# A nanobody against a YlxR domain protein

The surface in question is formed by two helices and the loop that follows them toward the C-terminus of a YlxR domain-containing protein from Chloroflexota. It mixes alanines and other nonpolar residues with glutamines, serines and glutamates.

Target sequence: MAKKQGHRPKHVPQRTCIVCRQKTDKRRLTRIVRTPEQQVVVDKTGKQNGRGAYVCDQPACWQKISSQPSILNQALKTTVSSENLAEIAIQAPVTAVAEQNELGHG

Starting nanobody: QVQLVESGGGLVQAGGSLRLSCAVSGRYFSRLSVGWFRQAPGKEREFVAGILAGDGSTYVADSAKGRFTISRDNAKNSVYLQMDSLKPEDTALYYCAAAPPLFLETLPNGGLYHYWGQGTQVTVSS

Structure prediction before any mutation:
Amino acid sequence: MAKKQGHRPKHVPQRTCIVCRQKTDKRRLTRIVRTPEQQVVVDKTGKQNGRGAYVCDQPACWQKISSQPSILNQALKTTVSSENLAEIAIQAPVTAVAEQNELGHG
Amino acid sequence: QVQLVESGGGLVQAGGSLRLSCAVSGRYFSRLSVGWFRQAPGKEREFVAGILAGDGSTYVADSAKGRFTISRDNAKNSVYLQMDSLKPEDTALYYCAAAPPLFLETLPNGGLYHYWGQGTQVTVSS
Repeated sequence: MAKKQGHRPKHVPQRTCIVCRQKTDKRRLTRIVRTPEQQVVVDKTGKQNGRGAYVCDQPACWQKISSQPSILNQALKTTVSSENLAEIAIQAPVTAVAEQNELGHG
Repeated sequence: QVQLVESGGGLVQAGGSLRLSCAVSGRYFSRLSVGWFRQAPGKEREFVAGILAGDGSTYVADSAKGRFTISRDNAKNSVYLQMDSLKPEDTALYYCAAAPPLFLETLPNGGLYHYWGQGTQVTVSS
């Protein structure tokens, strides 16, 4: 029998940000993964194999991971080079960086 | 992957103005903090001005405050350094550089910038 609801409750998995330690909706988090090949990359699809860590979309959290390599090093049990860290940090979600254009009033 | 190309340098008389441009290739422009640095012959490279990724807050070195303005045009993936009231001591090779998001207080730290342009010469004659 088809459901007649205009919407239904959604169960959204939650994950903990490695920086601020808050649990939040997984859709608000970015997964960073150490692959079996020992590459540390941003995992935009959530499908890459490897040890993962999550960072929320707060600007302060992304600024900390870019300036404090120990955060990712400990979460991923590896050593992330400064070049690799820069490549990860520039892939921060738009909400973790200011909007591309300032909004005036609408 | 990120490439920076400076332009707008040249010869100008003291008191004049120049506008330097830094074109940033790649899809990550909005996520980059950008700084201008300069190096005169025989001197250490020094920070001139920078603009944060995100909110676009700026920081201008004391030697340039009131004379230089940094701005960003997201539609053109470009950062500009407007240099007014130029002095002979502003003569230098000017570099634009980019980093992942920084804090305002870390903008002057050249060691945090991963991407560098090749530089554009500014020469101010008396």

The structures and binding changes described here are computed predictions, not experimental observations. Numbering runs sequentially along each chain, without an antibody scheme. Every swap is in the nanobody, and each mutant is built on and compared with the running best. That is initially the starting design, which the model cannot place reliably on the target.

## 1. R31L/F103Q

Predicted affinity falls. CDR1 loses a positive charge and CDR3 an aromatic ring, but neither this mutant nor its parent docks convincingly, so contacts cannot explain the result.

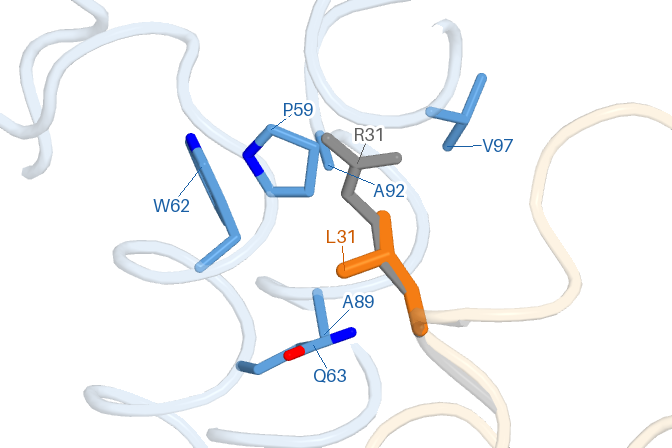
R31L near target W62, Q63 and A92, with the old binder laid onto the new pose (old side chain gray, new orange, target blue). In every panel, a dashed line is a polar contact in that particular model; the text counts only contacts that most of the models share.

## 2. P101V/L102F

Predicted binding is far stronger, and this becomes the running best. CDR3 now has a defined seat: F102 nestles among target P59, W62, Q63, A92 and V94, while its backbone hydrogen-bonds to Q63 and the V97 backbone. V101 only grazes target Q63 and A96. The ring probably suits this largely nonpolar site, though removing the proline may also help the loop fit.

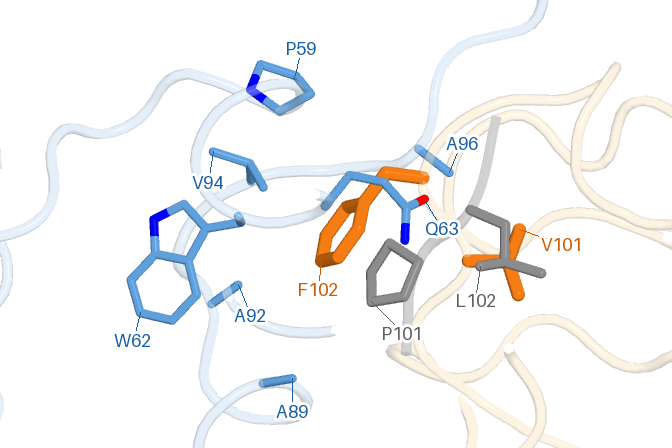
L102F/P101V near target P59, W62, Q63 and V94, with the old binder laid onto the new pose.

## 3. A53P/H114G

This mutant ranks lower. In CDR3, H114 rests against target A86, whereas glycine merely skims S82, E83 and A86. Position 53 in CDR2 trades a faint contact with target A96 for one with N101 as the binder moves. Either the missing histidine or the stiffer CDR2 could be responsible.

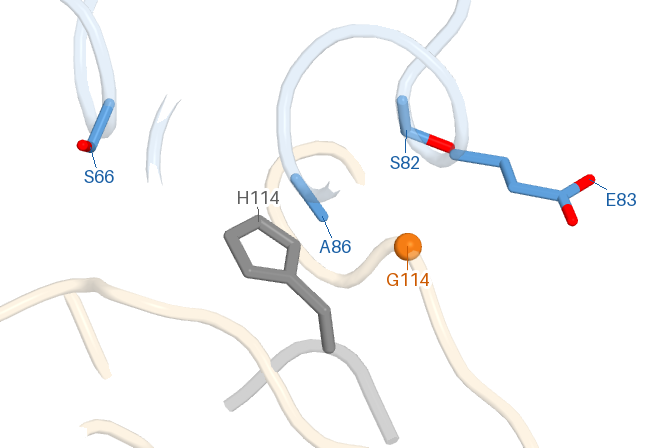
H114G beside target S82, E83 and A86.

## 4. S33D/L52V

Predicted affinity drops sharply. In the parent, S33 of CDR1 brushes target A96 and L52 of CDR2 leans on it; the mutant has no dependable placement. A charge and a shorter side chain may both be unwelcome beside this nonpolar stretch.

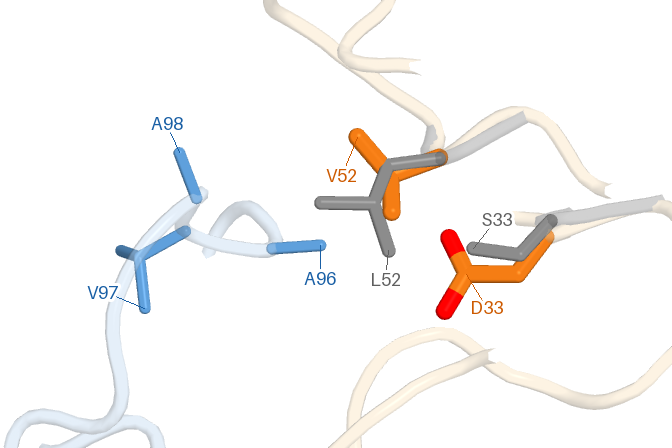
L52V/S33D laid onto the earlier pose, near target A96, V97 and A98.

## 5. P100S/T106L

Predicted affinity rises, and both CDR3 swaps are carried forward. P100 sits against target A89 and I90. Serine keeps the A89 contact, hydrogen-bonds to the backbone of both, and bonds to target Q63 through its own backbone. Unlike proline, it has both a hydroxyl and a backbone NH to offer.

L106 lies against Q63, which threonine hardly reaches, and in the adjusted pose F102 picks up target A96. Either swap could contribute.

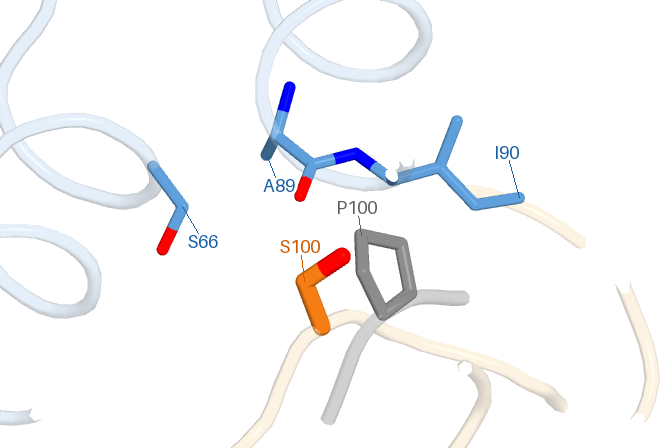
P100S beside target S66, A89 and I90.

## 6. G54P/S100N

Predicted binding is much weaker. N100 keeps the backbone bond to target Q63 but loses serine's bonds to A89 and I90, and F102 slips off target A92 and A96. In CDR2, position 54 remains marginal, passing from target V97 to A98. Asparagine may be too bulky here, or proline may distort a turn that needs glycine.

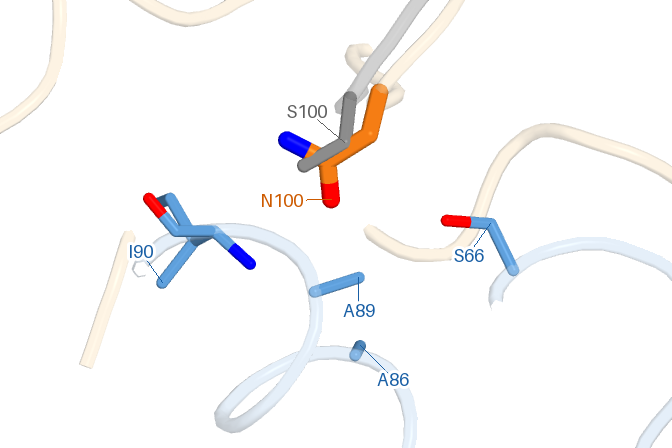
S100N beside target A86, A89 and I90.

## 7. L52W/L104E

The mutant ranks far lower, and its docking becomes uncertain. Neither leucine, in CDR2 or CDR3, holds a consistent target contact in the running best, so lost contacts offer no explanation. The added bulk or charge may disturb the loops.

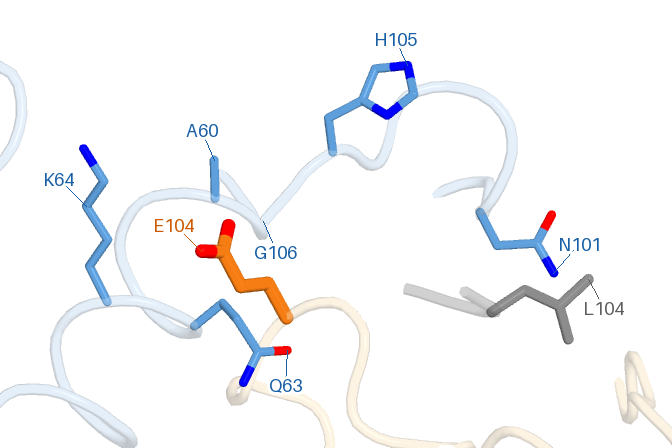
L104E laid onto the earlier pose, near target A60, Q63 and K64.

## 8. D55N/L112S

Predicted affinity falls steeply. Position 55 in CDR2 grazes target Q100 before and after, but serine gives up the contact that L112 of CDR3 makes with target S67. The binder resettles: L32 leaves target I90, and S100 loses its bonds to Q63 and I90. New contacts, including a bond from Y115 to target E87, do not compensate. L112 may brace the loop, although it is not tested alone.

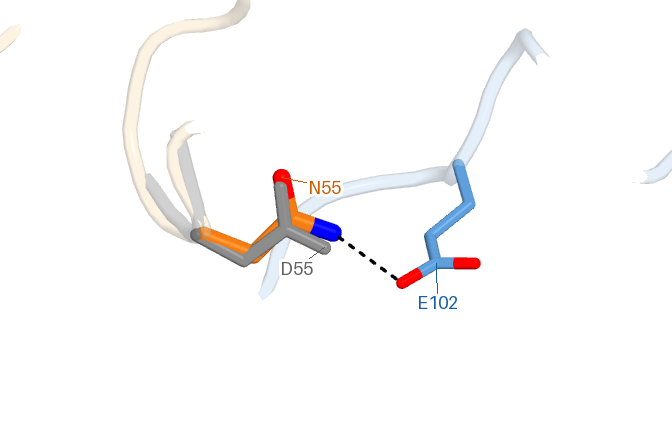
D55N near target E102, with the old binder laid onto the new pose.

## 9. F103V/L106Y

Predicted binding weakens greatly. The binder's F103 covers target P59, A60, Q63 and L103, and L106 flanks Q63. Neither replacement keeps a lasting contact, and the displaced binder also loses the bond from S100 to Q63. Valine may be too small for its site, tyrosine too large for its own, or both.

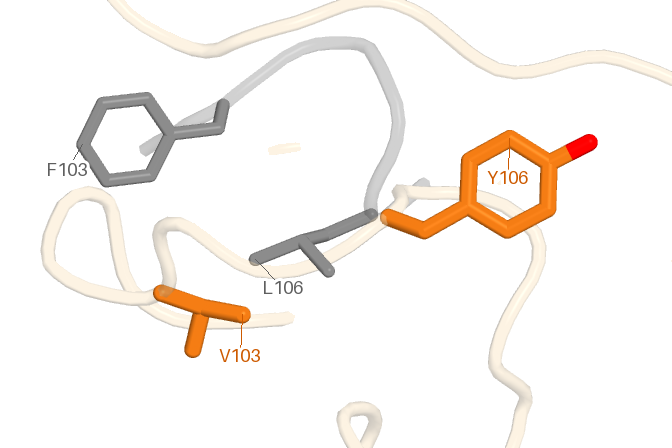
F103V/L106Y, with the old binder laid onto the new pose and no target residue close enough to draw.

## 10. E105S

Predicted affinity is about the same, and the swap is not kept. E105 in CDR3 rests on target G104, while serine only brushes target L103; elsewhere, L52 gains target Q100. The glutamate appears dispensable.

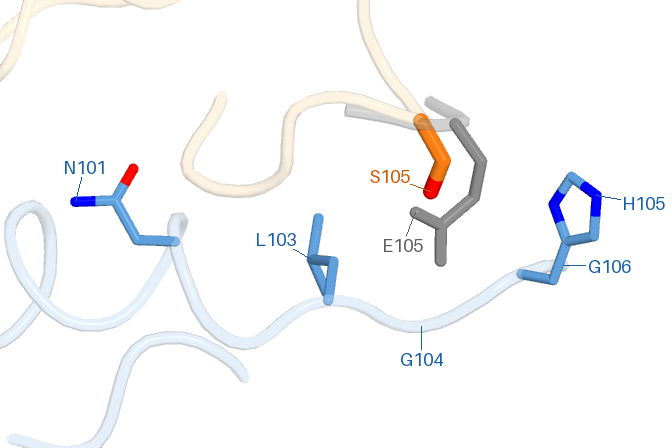
E105S beside target L103, G104 and H105.

## 11. D55E/L106D

This pair ranks lower. E55 stays peripheral, near target A96 and A98 instead of Q100. D106 largely loses leucine's contact with target Q63, the bond from S100 to Q63 disappears, and F102 exchanges target A96 and V97 for V94. A short, charged side chain probably covers Q63 poorly, though D55E may share the cost.

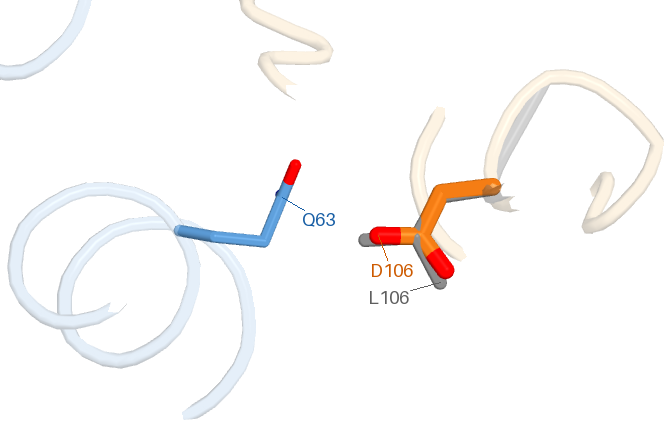
L106D near target Q63, with the old binder laid onto the new pose.

## 12. D55E/F102N

Predicted affinity is far lower. Position 55 loses its faint touch on target Q100. N102 retains the backbone bond to target Q63 and adds one to the P59 backbone, but abandons the ring's packing with W62, Q63, A92, A96 and V97. An extra hydrogen bond seems a poor substitute for filling this site, with the caveat that D55E comes along.

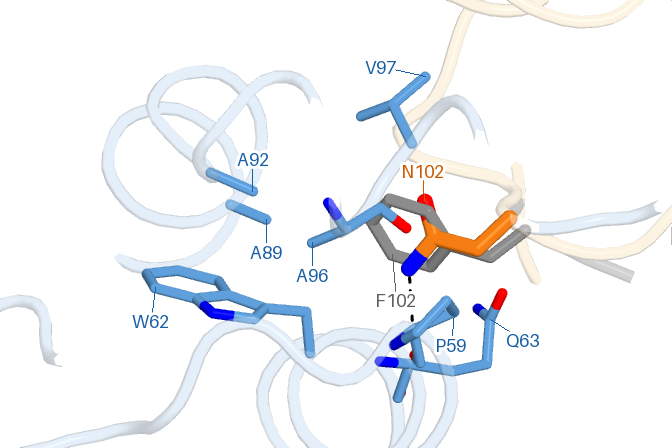
F102N among target P59, W62, Q63 and A92.

## 13. F103N

Predicted binding is much weaker, this time from a single swap. Asparagine just reaches target Q63, giving up the ring's cover of P59, A60 and L103, and F102 loses target A96. This patch appears to need a broad nonpolar face.

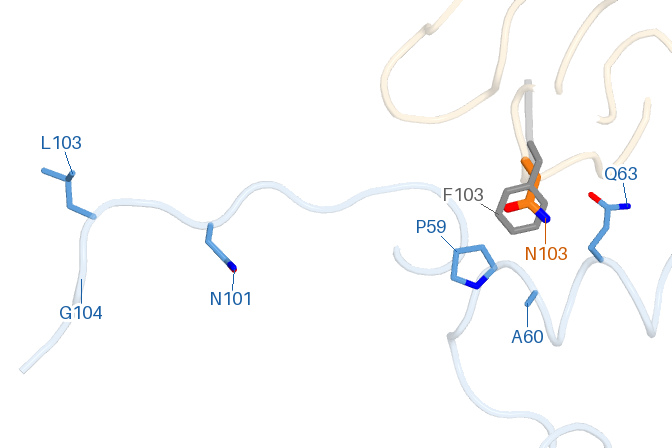
F103N near target P59, A60, Q63 and L103.

## 14. E105Q

The ranking hardly moves, and the running best stays. Glutamine lets go of target G104, and F102 again loses A96, so neither contact looks essential. As with serine, removing the charge makes little difference.

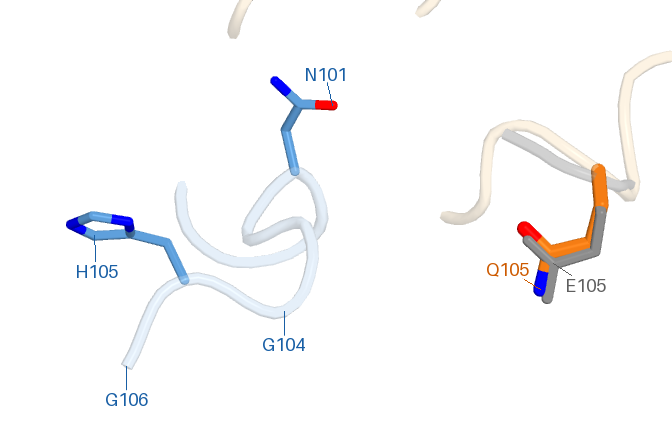
E105Q near target N101, G104 and H105.

## 15. A99G

Predicted affinity is higher, making this the running best. Neither residue at this CDR3 position contacts the target consistently, so the effect is presumably indirect, with glycine letting the loop settle differently. L52 gains target A96, and F102 gains V94 and swaps packing with V97 for a backbone-to-backbone hydrogen bond. The gain comes despite S100 losing its bond to target I90.

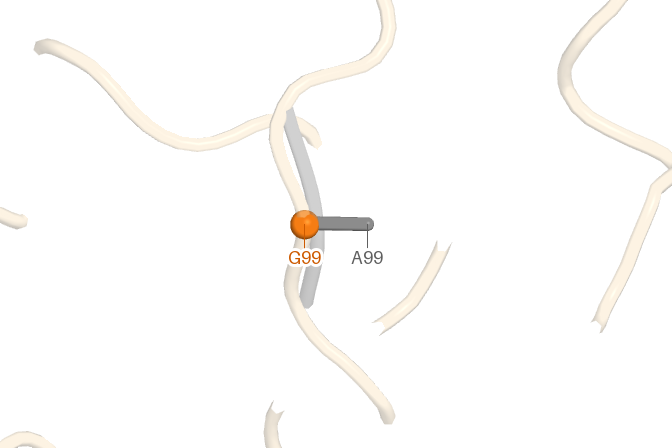
A99G, with no target residue close enough to draw.

## 16. F103H/H114I

Predicted affinity falls a long way. The parent has F103 on target P59, A60 and Q63, and H114 on A86; the mutant cannot be placed with confidence. Histidine's smaller, more polar ring may fall short as other replacements for F103 do, but H114I could also matter.

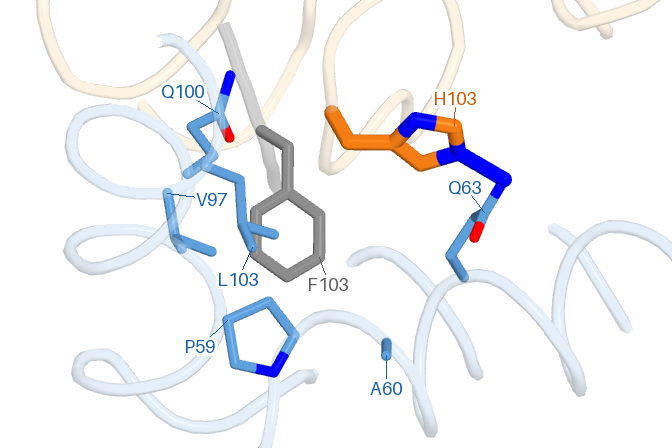
F103H near target P59, A60 and Q63.

## The best design and what the target wants

The best design is mutant 15, carrying A99G/P100S/P101V/L102F/T106L, all in CDR3. It ranks far higher than the start, and its modelled interface is confident.

Final nanobody: QVQLVESGGGLVQAGGSLRLSCAVSGRYFSRLSVGWFRQAPGKEREFVAGILAGDGSTYVADSAKGRFTISRDNAKNSVYLQMDSLKPEDTALYYCAAGSVFFLELLPNGGLYHYWGQGTQVTVSS

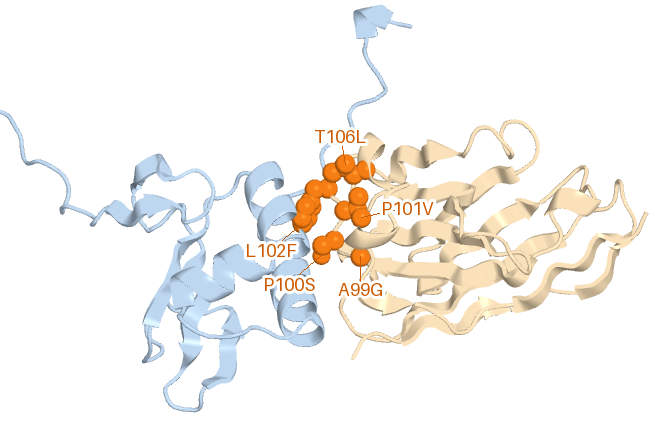
The final complex, with the target pale blue, the binder pale orange and side chains that differ from the start as orange spheres.

The predictions favor two neighboring phenylalanines at the center of CDR3. F102 fills the site lined by target W62, Q63, A92, V94 and A96, and F103 covers P59, A60 and Q63. Target Q63 is the hub, also contacting L106 and hydrogen-bonding to the backbones of S100 and F102. Leading into the rings, the favored combination is glycine at 99, a small polar serine at 100 and valine at 101.

Around this core, the modelled rim is largely nonpolar: L52 meets target A96 and A98, L104 meets A98, L112 meets S67, and H114 meets A86. In CDR1, Y28, R31 and L32 gather around target I90, with R31 bonding to the backbones of I90 and A92.

The predictions argue against smaller or more polar residues at 102 and 103, most directly at 103. On evidence from paired swaps only, they also disfavor new prolines in CDR2, acidic residues at 33, 104 or 106, and replacing the rim leucines or H114. Position 105 is tolerant, taking glutamate, serine or glutamine with little change in predicted binding.